Researcher: The surface this minibinder covers is a helix with hydrophobic and charged side chains, the loop before it and a neighbouring helical patch. It belongs to a TusA family sulfurtransferase from Kordiimonas.

Target: MPKSDLSQPLDLRGAFCPMAFVKTKIHLDSLSSGDTTSIIYEDIPSNEPLVRSIQSLGHKIISKTAFEPTSPAPPAGIKTESQTNSYVQLTLLKIEVNR

Starting binder: SEEELALRIADLAAERIRGLPPRQRRIFAKYGVKAMVGLAEQLKRLVARGGRMTAEEVAEEVMRRYIGEEDRELREVLREIARAMLDIYEELMQ

Modeller: All the structures and outcomes we discuss are model predictions, plausible but not confirmed by measurement.

Researcher: What does Ala13Val + Met36Glu do to the binder?

Modeller: Predicted affinity rises, and this becomes the working design. In binder helix 1, Val13 rests against target Met19, which alanine only grazed. In helix 2, Glu36 keeps methionine's contacts with target Pro18 and Phe21 but loses Cys17. Fuller hydrophobic packing may help, though this round cannot separate the mutations.

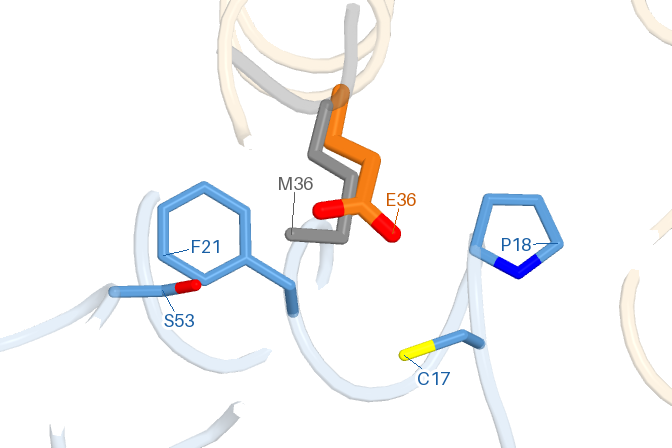
Met36Glu beside target Cys17, Pro18 and Phe21, with the old side chain gray, the new one orange and target residues blue. Only one of the repeated predictions is pictured each time, with dashes for its possible hydrogen bonds; the text counts only contacts that most of the models share.

Researcher: And Ala10Glu + Lys44Tyr?

Modeller: It underperforms badly in silico. Ala10 sat against target Lys23, while Lys44 touched target Ile26 and formed a salt bridge with Asp29. The variant has no reliable placement, so crowding and lost charge pairing are only possible causes.

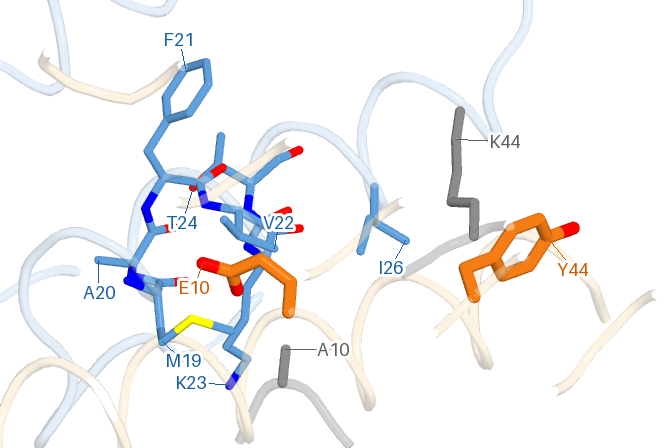
Ala10Glu + Lys44Tyr laid onto the earlier pose, near target Lys23 and Ile26.

Researcher: What about Glu41Arg in helix 2?

Modeller: Predicted affinity falls. Glutamate formed a salt bridge with target Lys25, and arginine puts a positive charge there instead. That apparently outweighs relieving the repulsion from target Asp29.

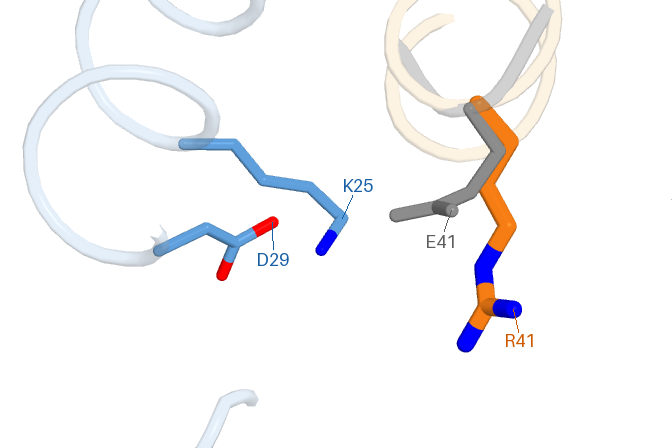
Glu41Arg with target Lys25 and Asp29.

Researcher: Ile81Ala, over in helix 4?

Modeller: It underperforms in silico. Isoleucine brushed target Pro18 and Met19, which alanine cannot steadily reach. Although binder Ala14 gains contact with target Ala15, the lost bulk may have supported the interface or the binder's fold.

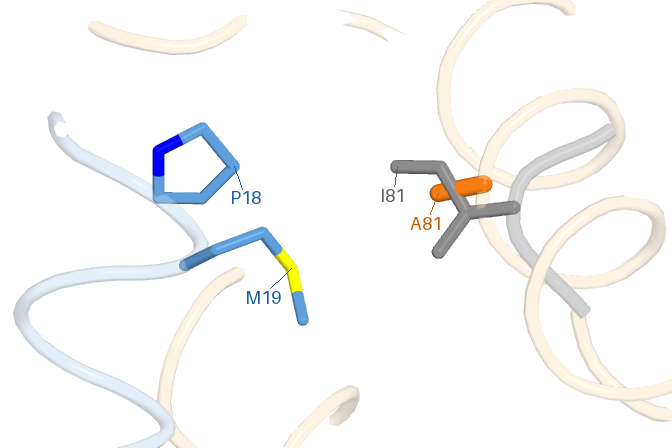
Ile81Ala with target Pro18 and Met19.

Researcher: How does Arg25Ala fare in helix 1?

Modeller: Predicted affinity falls. Arginine lay against target Phe16, whereas alanine makes no lasting contact. Binder Arg18 also loses its hydrogen bond to the backbone of target Gly14, suggesting a looser hold on the loop.

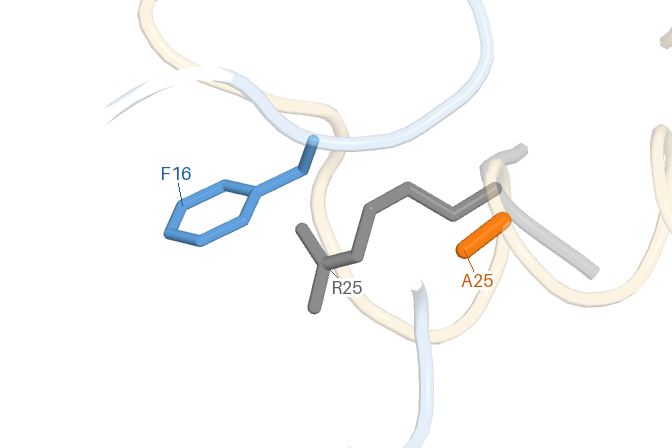
Arg25Ala beside target Phe16.

Researcher: And Lys44Asn?

Modeller: This underperforms in silico. Asparagine only skims target Ile26 and Asp29. Lysine's long chain and salt bridge seem worth its unfavourable closeness to target Lys25.

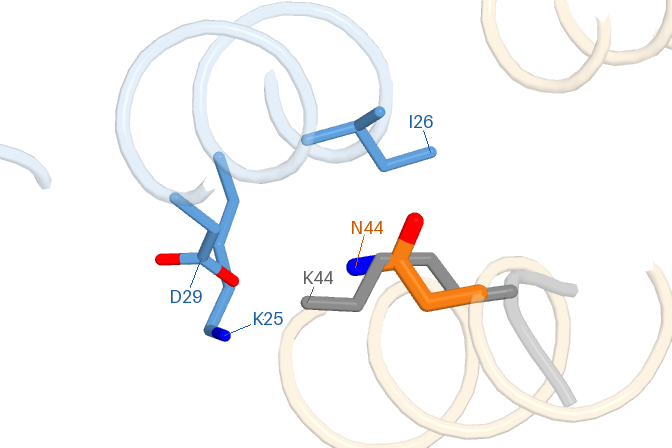
Lys44Asn with target Lys25, Ile26 and Asp29.

Researcher: What happens with Asp11Tyr in helix 1?

Modeller: Predicted affinity falls sharply. Aspartate nestled against target Lys23 in a salt bridge, which a bulky, neutral ring cannot form. That is a plausible cause, but the variant's binding position is uncertain.

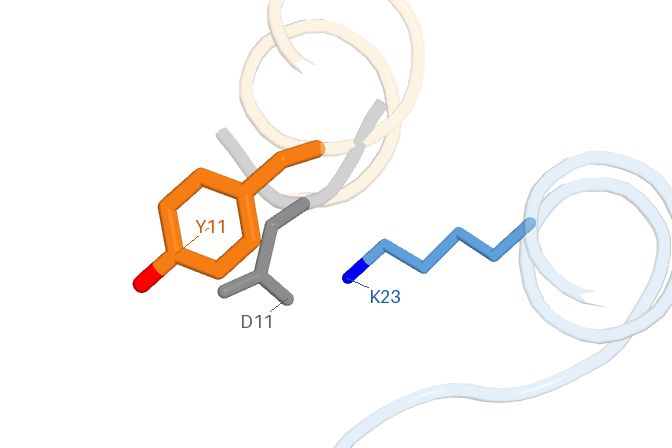
Asp11Tyr beside target Lys23.

Researcher: Val13Arg + Glu36Met?

Modeller: It underperforms by a wide margin in silico, with no dependable pose. Val13 covered target Met19, and Glu36 met target Pro18 and Phe21. Since the starting binder accommodated Met36, I suspect the long, charged arginine beside a hydrophobic patch.

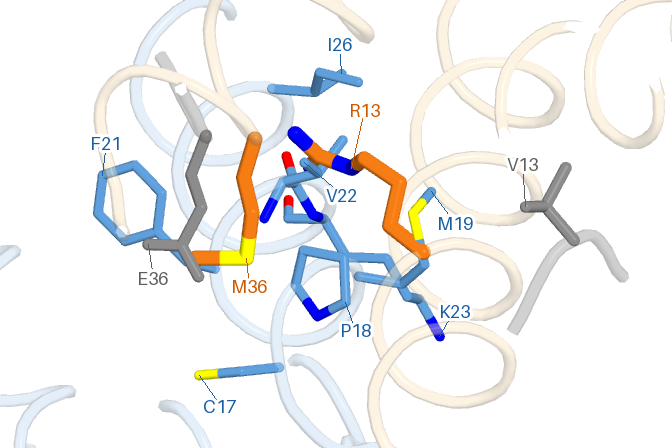
Val13Arg + Glu36Met laid onto the earlier pose, near target Pro18, Met19 and Phe21.

Researcher: What about Pro21Glu + Gln24Tyr in helix 1?

Modeller: The pair outperforms the working design in silico and is carried forward. Neither old residue steadily touched the target. Glu21 now lies against target Phe16 and hydrogen-bonds to Ser46, whose hydroxyl suits a carboxylate, while Tyr24 grazes target Pro18. Binder Arg25 shifts onto target Pro45 and Ser46, and binder Val33 leaves target Phe21. Either mutation could contribute.

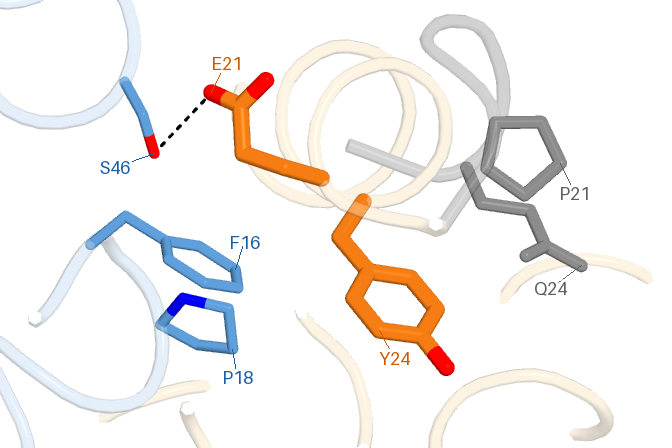
Pro21Glu + Gln24Tyr near target Phe16, Pro18 and Ser46, with the old binder laid onto the new pose.

Researcher: Glu3Arg, near the start of that helix?

Modeller: Predicted affinity is about level, so Glu3 stays. Both side chains hydrogen-bond to target Ser30. Arginine adds a bond to target His27 but loses the packing against Ser30, for no evident net benefit.

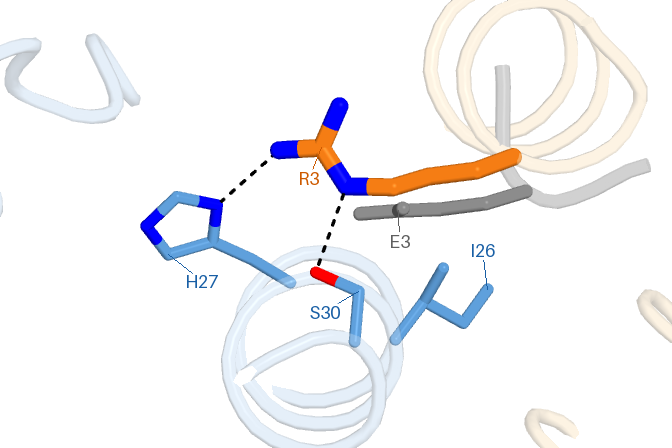
Glu3Arg with target His27 and Ser30.

Researcher: And Arg25Val?

Modeller: It roughly ties in silico and is not kept. Valine retains target Ser46 and trades Pro45 for Cys17. Binder Ala14, Phe28 and Val33 gain contacts with target Ala15, Cys17 and Phe21, respectively. Given the earlier alanine result, some bulk may matter more here than charge.

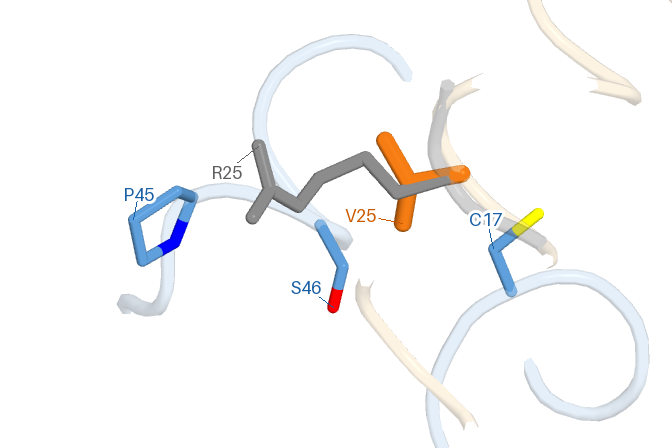
Arg25Val with target Cys17, Pro45 and Ser46.

Researcher: How about Arg18Ile + Glu21Ile?

Modeller: Predicted affinity falls. Both isoleucines still touch target Phe16, but the hydrogen bonds from Arg18 to target Gly14 and from Glu21 to target Ser46 vanish. Hydrophobic contact alone seems a poor substitute, though the loss cannot be assigned to either position.

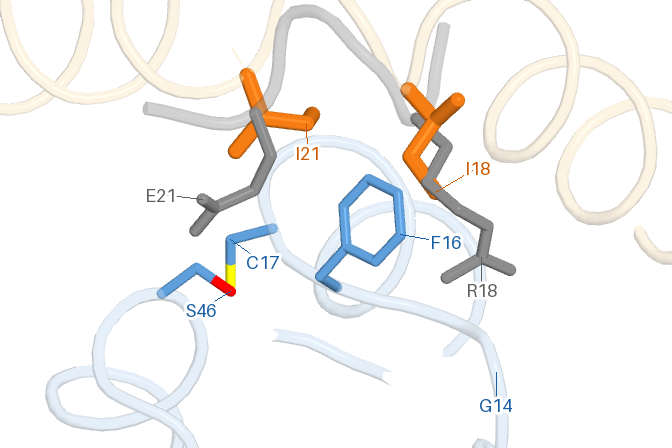
Arg18Ile + Glu21Ile with target Gly14, Phe16 and Ser46.

Researcher: What does Leu20Ser do?

Modeller: Predicted affinity rises, and Ser20 joins the working design. Neither side chain at this helix 1 position has a stable target contact. Elsewhere, binder Ala14 gains target Phe16, Arg25 gains target Cys17, and Val33 regains target Phe21. The binder may settle differently, but the contacts do not show why.

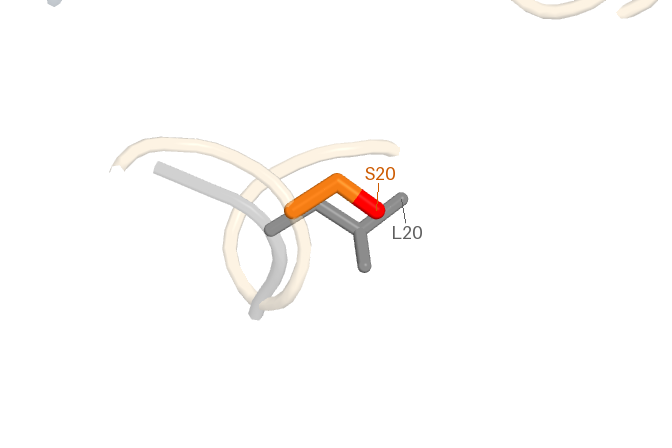
Leu20Ser, with no target residue near enough to draw.

Researcher: Glu3Arg + Val13Ala?

Modeller: That underperforms in silico. Arg3 again reaches target His27 and Ser30, while Ala13 scarcely meets target Met19. Binder Arg25 loses target Cys17, and binder Ile81 loses target Pro18. Because Glu3Arg alone was neutral earlier, shrinking Val13 is the likelier cause.

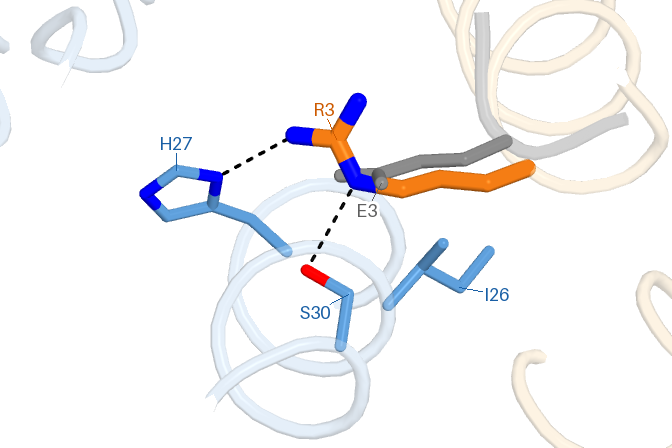
Glu3Arg near target Ile26, His27 and Ser30.

Researcher: And Ala14Arg + Glu36Met?

Modeller: Here predicted affinity falls. Arg14 keeps target Phe16 and reaches Gly14 and Ala15 in the same loop, but gives up target Met19. Met36 adds target Cys17, while binder Arg25 loses it and binder Ile81 loses target Pro18. The new contacts may displace better ones, with either mutation responsible.

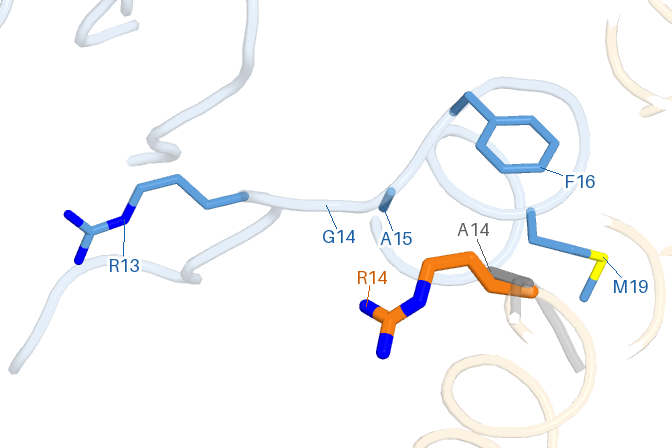
Ala14Arg with target Gly14, Ala15, Phe16 and Met19.

Researcher: What about Glu21Lys + Met85Leu?

Modeller: Predicted affinity falls steeply. Lys21 loses glutamate's hold on target Phe16 and Ser46, and Leu85 in helix 4 loses a faint touch on target Met19. Binder Ala14 and Arg25 also part from target Phe16 and Cys17. The charge reversal looks more disruptive, but it is not tested alone.

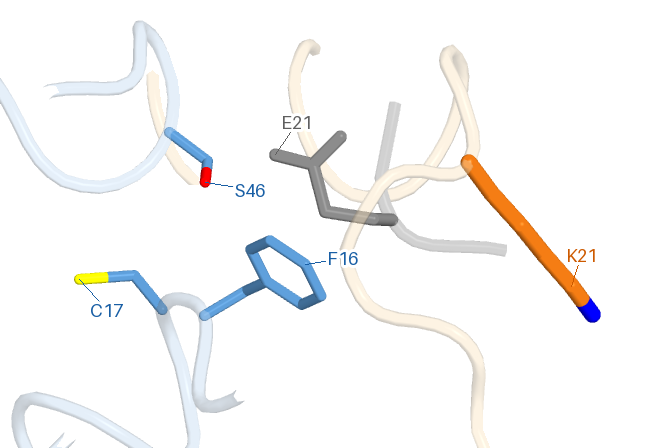
Glu21Lys with target Phe16, Cys17 and Ser46.

Researcher: Phe28Ile + Ile81Leu?

Modeller: The variant underperforms in silico. Phe28 in helix 1 spanned target Cys17 and Pro18, whereas isoleucine reaches only Pro18. Leu81 merely brushes target Pro18 and Met19, where Ile81 sat firmly against the proline. Binder Arg25 and Leu39 lose target Cys17 and Pro18, respectively. Shape appears to matter even when the side chains stay hydrophobic.

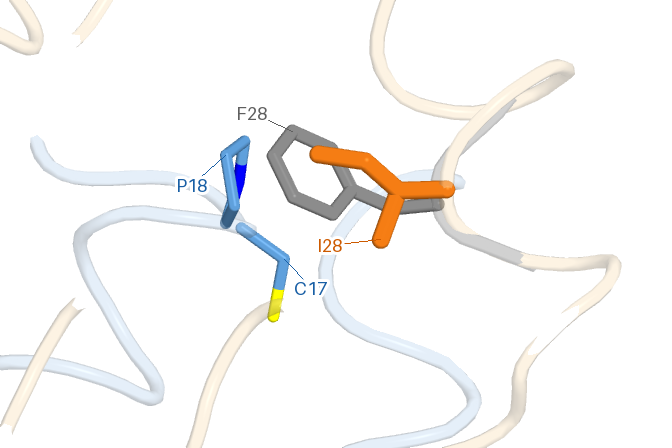
Phe28Ile with target Cys17 and Pro18.

Researcher: Which design comes out best overall?

Modeller: The one carrying Ala13Val + Leu20Ser + Pro21Glu + Gln24Tyr + Met36Glu. It far outperforms the start in silico, with a confidently predicted interface.

Final binder: SEEELALRIADLVAERIRGSEPRYRRIFAKYGVKAEVGLAEQLKRLVARGGRMTAEEVAEEVMRRYIGEEDRELREVLREIARAMLDIYEELMQ

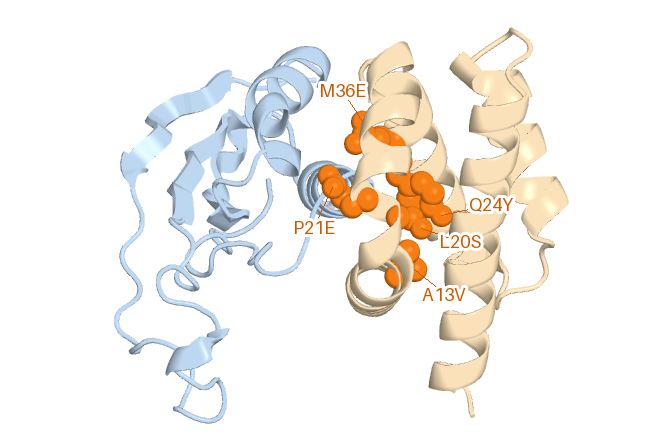
The final complex, with the target pale blue, the binder pale orange and side chains that differ from the start as orange spheres.

Researcher: So what does this target want from a binder?

Modeller: The predictions favour closely fitted hydrophobic packing in the middle. Binder Val13 and a small Ala14 cover target Met19, while aromatic Phe28 and branched Ile81 meet target Pro18. Helix 2 extends that cover over target Phe21, Val22 and Ile26.

Around this patch they favour complementary charges: binder Asp11 for target Lys23, Glu41 for target Lys25, and Lys44 for target Asp29. Beside target Phe16, they prefer side chains that both pack and hydrogen-bond, as binder Arg18 and Glu21 do. On the binder, position 25 accepts arginine or valine, position 3 tolerates either charge, and position 20 does better with serine than leucine.

They argue against breaking those salt bridges or trimming binder positions 25 and 81 to alanine. Less certainly, since the evidence comes from paired mutations, they also disfavour long, charged side chains at binder positions 10, 13 and 14, and lysine at 21.